User: How can a small helical binder cover a patch of exposed, largely nonpolar beta strands while accommodating the acidic loop beside it? That is the problem at this site on the arginine repressor from Planctomycetota.

The target sequence is: MPGKTRRHSRIRELIASRRVHSQEELGALLASEGLHATQGTLSRDLRELGVLKGPEGYSLPGQTPVREQAPRELERAIRERLVSARQAGNLVILRTAPGHASALAVEVDRAQPEGAVGTVAGDDTVFVAAPSPAKAARLTRLLLSLSASN

The starting minibinder is: SSDEEVAEAIASDRSLLRQLSHPPSGDDAGPRPGESPAERRRRTAIRELRKALSGPLRVAEAEQRRRARRRAQ

This is the structural model for those sequences.
Amino acid sequence: MPGKTRRHSRIRELIASRRVHSQEELGALLASEGLHATQGTLSRDLRELGVLKGPEGYSLPGQTPVREQAPRELERAIRERLVSARQAGNLVILRTAPGHASALAVEVDRAQPEGAVGTVAGDDTVFVAAPSPAKAARLTRLLLSLSASN
Amino acid sequence: SSDEEVAEAIASDRSLLRQLSHPPSGDDAGPRPGESPAERRRRTAIRELRKALSGPLRVAEAEQRRRARRRAQ
Repeated sequence: MPGKTRRHSRIRELIASRRVHSQEELGALLASEGLHATQGTLSRDLRELGVLKGPEGYSLPGQTPVREQAPRELERAIRERLVSARQAGNLVILRTAPGHASALAVEVDRAQPEGAVGTVAGDDTVFVAAPSPAKAARLTRLLLSLSASN
Repeated sequence: SSDEEVAEAIASDRSLLRQLSHPPSGDDAGPRPGESPAERRRRTAIRELRKALSGPLRVAEAEQRRRARRRAQ
């Protein structure tokens, strides 16, 4: 069935390229591309594909997804370059050694963490904008957790 | 306070201060031809930061001018 094959291929690409935490979220992503499916159909699809659900969302067994590569590269950048992270209102202020801010900001932008609207990088400072103080607080904790995860 | 922390961060990073002190492109908030998604996100972030940080930005700009006067004597 051409429709099922296309849907399965797209499901694999979506869970490899971004954090998907629920069938509702997956369904919305597929619907935005014109691939409508019921929750029952999606549940069967995930089982047939062997999709696993863990703390970081859906994943495929035995593969290193693109979204996992992006988080690891952000984690490396944080470990190598981040001096400090603090919330200020709806901002996250990241400090680095001089000349490192742009490289860190690129990795934050590439990872597209939840709540990040965008970044501005100077020489040793990155501002990450969030839509609310609650989102900024959550983002600050996330970035700090990447610094501490060994 | 968070306003003071932001003002200090802006004042200590001249590249950041320069970017935030650029005048807005007037009232044009719409999409721009040829603008990448990354460029649009940066433009949006600068616009939101300038709106949220008008007080701290003024403080940082004044501090930068004060430091410049001291070097020139």

Reply: Initially, three binder helices lie against the target's sheet around L91, V120 and F127, while a binder loop meets the target's G122 to T125. All structures and binding outcomes here come from computation rather than measurement.

User: What does D13Q do in that binder loop?

Reply: It ranks far worse. Despite the like charge of target D124 nearby, D13 hydrogen-bonds to the target backbone from D123 to T125 and to the T125 side chain. Glutamine yields no reliable binding mode, perhaps because it is too long and lacks the carboxylate suited to backbone NH groups.

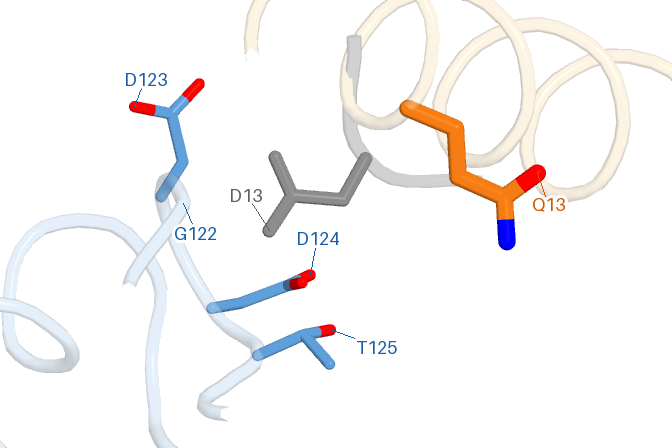
D13Q overlaid on the parent's pose near target G122 to T125, with the old side chain gray, the new one orange and target residues blue. Only one of the repeated predictions is pictured each time, with dashes for its possible hydrogen bonds; the discussion ignores those that don't recur across predictions.

User: And D13Y?

Reply: The calculation strongly disfavors it, and the binder cannot be placed with confidence. A bulky ring probably cannot reproduce aspartate's short hydrogen bonds to the target loop.

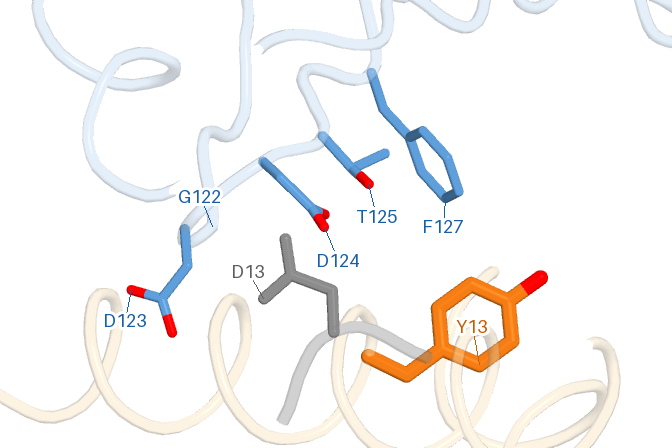
D13Y overlaid on the parent's pose near target G122 to T125 and F127.

User: What about Q19F in helix 2?

Reply: Predicted binding is stronger, so this becomes the parent sequence. Phenylalanine gives up glutamine's hydrogen bond to the target's A121 backbone but still touches target V120, a plausible partner for a nonpolar ring. Other contacts shift, including a new salt bridge from binder R42 to target D109, so the gain may not be purely local.

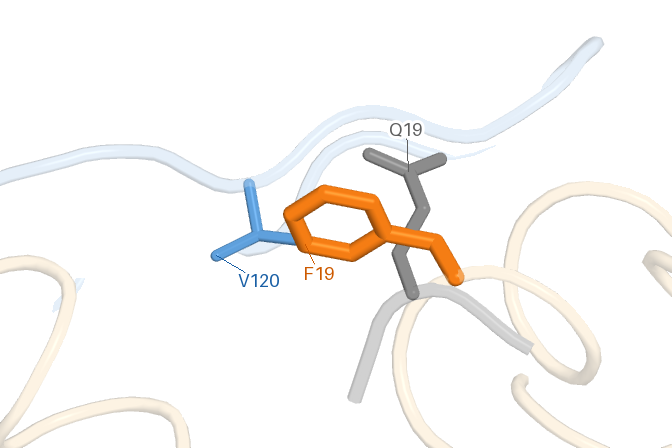
Q19F beside target V120, with the old binder overlaid on the new pose.

User: How does P37H fare in helix 3?

Reply: It ranks about the same and is not kept. Neither proline nor histidine makes lasting contact with the target.

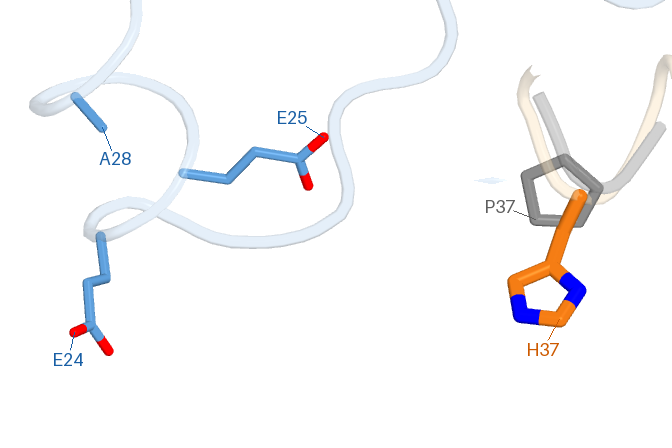
P37H with target E24, E25 and A28.

User: And S2V, at the start of helix 1?

Reply: Predicted binding is essentially unchanged. Serine rests against target A88, and valine also reaches G89, but this extra contact at the edge earns it no place in the parent.

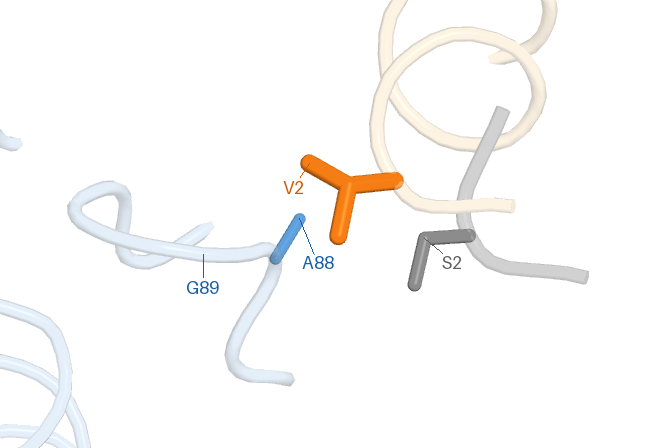
S2V beside target A88 and G89.

User: What happens with D13A+L16M?

Reply: The pair is expected to hurt greatly, and no dependable pose emerges. Alanine removes the carboxylate that grips the target loop, while methionine replaces a helix 2 leucine lying against target G122, T125 and F127. Losing D13 could suffice, given the earlier swaps, but the effects cannot be separated.

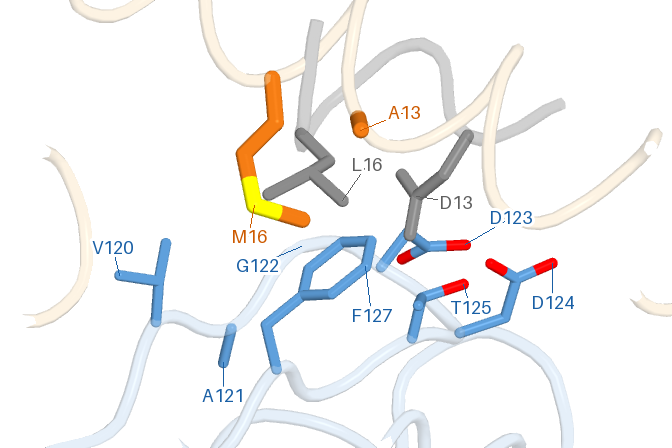
D13A+L16M near target V120 to T125 and F127.

User: What does P37N do?

Reply: The calculation has no real preference, so proline stays. Asparagine also finds no steady partner on the target.

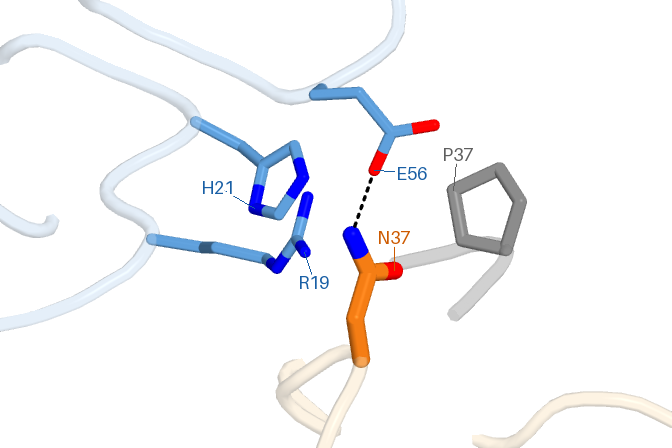
P37N with target R19, H21 and E56, the old binder overlaid on the new pose.

User: How about reversing a charge in helix 3 with R41E?

Reply: It ranks better and joins Q19F in the parent sequence. Arginine has no persistent target contact here, and glutamate only grazes target V117, so the contacts do not explain the gain.

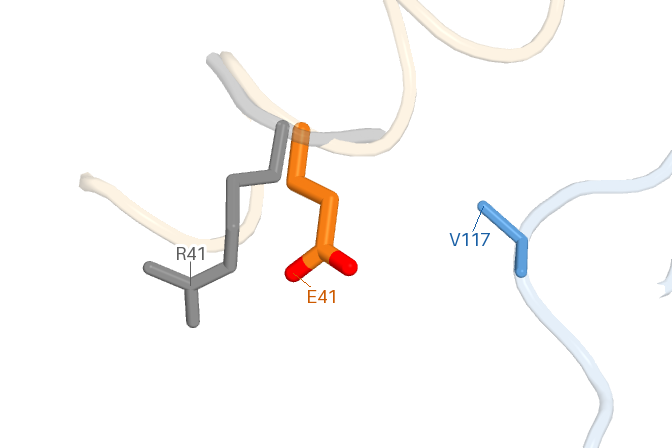
R41E near target V117, with the old binder overlaid on the new pose.

User: And removing a charge in helix 1 with E8Q?

Reply: It is expected neither to help nor to hurt, and is left out. Neither side chain steadily engages the target.

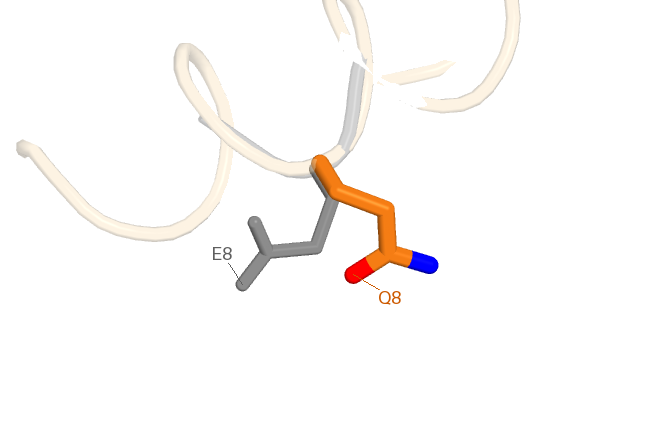
E8Q, with no target residue close enough to draw.

User: What does L49I do in helix 3?

Reply: Predicted binding is weaker, so the parent stands. Leucine touches target L91 and V120; isoleucine keeps V120 but trades L91 for A129. Binder V6 and A9 also lose target L91 and I93, respectively. Branching closer to the backbone may alter how the helices sit in this sequence.

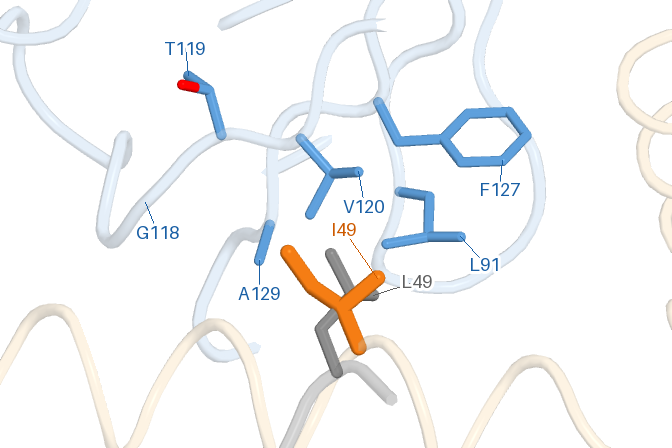
L49I among target L91, V120, F127 and A129.

User: What about E41R+L49I?

Reply: This design also ranks worse than the parent. The restored arginine merely brushes target Q112, where glutamate grazed V117. Isoleucine meets target T119, V120 and A129, but both it and binder V6 lose target L91, echoing L49I alone.

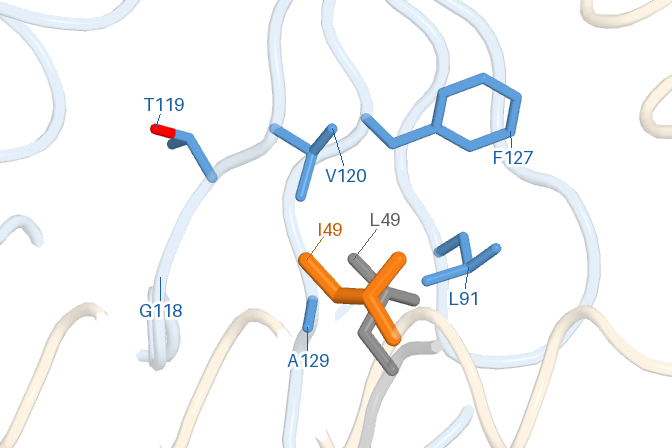
The L49I swap of E41R+L49I, among target L91, T119, V120, F127 and A129.

User: And L49I+L53N, both in helix 3?

Reply: Together they are expected to enhance affinity, and both enter the parent sequence. Position 53 gives up target F127 and only skims L91, while I49 spans target L91, V120, F127 and A129. Binder L16 and L20 gain target V120 and F127, respectively, although the R42 salt bridge disappears. Since L49I alone ranks worse, the smaller asparagine may let isoleucine settle onto the sheet. L53N is untested by itself.

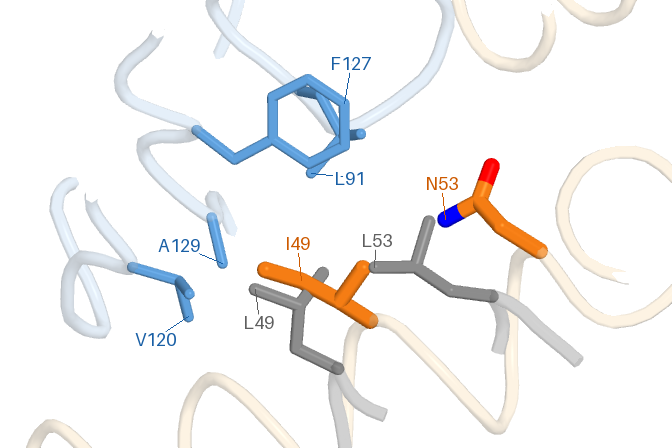
L49I+L53N with target L91, V120, F127 and A129.

User: How does I46M fare in the same helix?

Reply: The calculation disfavors it, so I46 stays. Both side chains touch target V120, but binder L16 loses V120 and binder F19 loses target A121, despite a new hydrogen bond from binder S12 to target R95. The longer methionine may nudge helix 2 aside.

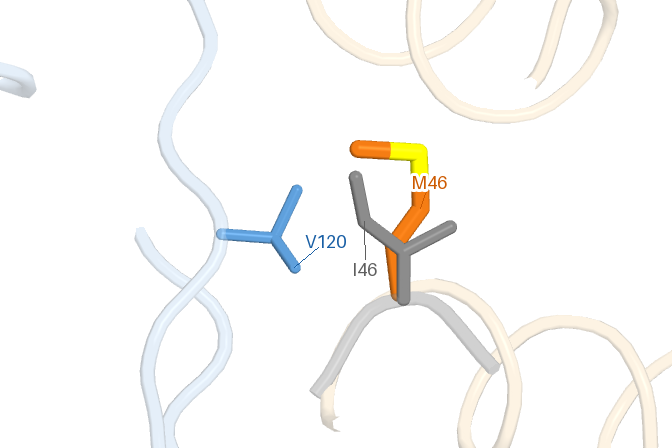
I46M beside target V120.

User: What about L20E in helix 2?

Reply: It is expected to reduce affinity sharply, with no trustworthy pose remaining. Leucine lies against target F127, and burying a carboxylate beside that ring would probably cost water contacts with nothing in return.

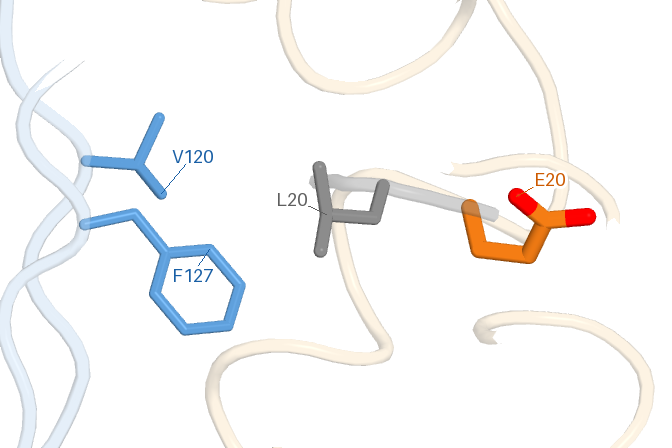
L20E near target V120 and F127.

User: And V6F+I49F, in helices 1 and 3?

Reply: This pair ranks far worse, and the complex becomes uncertain. Both original side chains meet target L91 and F127, so the rings may overcrowd a shared space. Neither swap can be blamed individually.

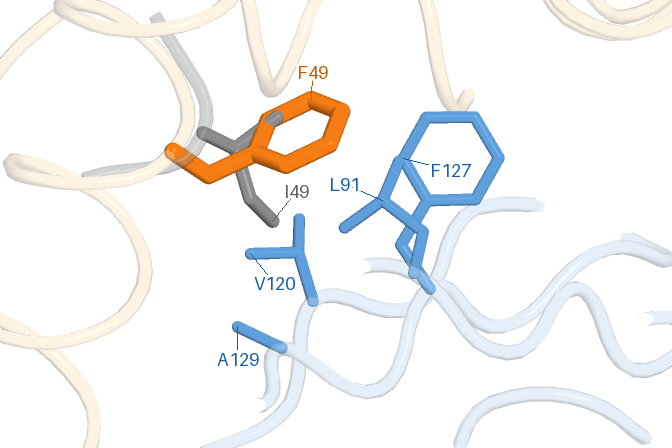
The I49F swap of V6F+I49F, overlaid on the parent's pose near target L91, V120, F127 and A129.

User: What does E41R do on the current parent?

Reply: It is favored by the calculation and is kept. In this parent, E41 hydrogen-bonds to target Q112 but sits near the like charge of target D109. Arginine forms a salt bridge with D109 instead, a likely source of the gain. Because R41E ranks better in an earlier sequence, the preferred charge seems to depend on how helix 3 sits.

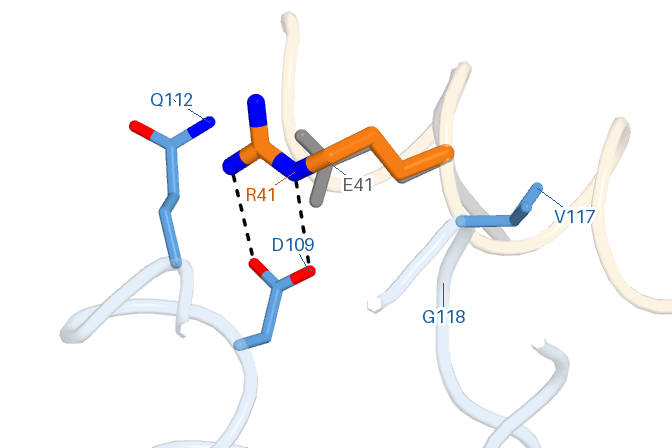
E41R with target D109, Q112, V117 and G118.

User: Which design ranks best overall?

Reply: The one carrying Q19F+L49I+L53N, with arginine restored at 41. It ranks far better than the start, and its predicted interface is confident.

Its sequence is: SSDEEVAEAIASDRSLLRFLSHPPSGDDAGPRPGESPAERRRRTAIREIRKANSGPLRVAEAEQRRRARRRAQ

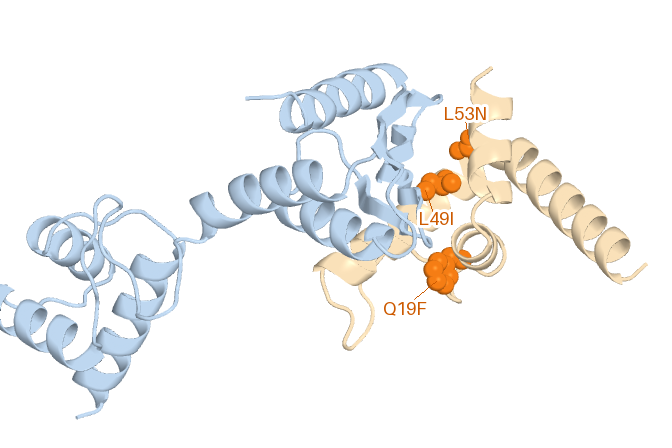
The final complex, with the target pale blue, the binder pale orange and side chains that differ from the start as orange spheres.

User: So what does this target want from a binder?

Reply: The predictions favor aspartate at binder position 13, hydrogen-bonding to the target's D123 to T125 backbone. They also favor aliphatic side chains at binder V6, A9, I10, L16, L20, I46 and I49, covering the target surface around L91, V120 and F127, though A9 and I10 are never varied. Isoleucine at 49 is favored only alongside N53. Phenylalanine is preferred to glutamine at 19, although it keeps no steady target contact in the final model.

At the rim, binder E5, S12 and R41 pair with target R86, R95 and D109, respectively, with the benefit of R41 depending on context. The swaps at binder positions 2, 8 and 37 matter little. The predictions argue against replacing D13, placing an acid at 20, lengthening 46 to methionine, or putting aromatic rings at 6 and 49 together.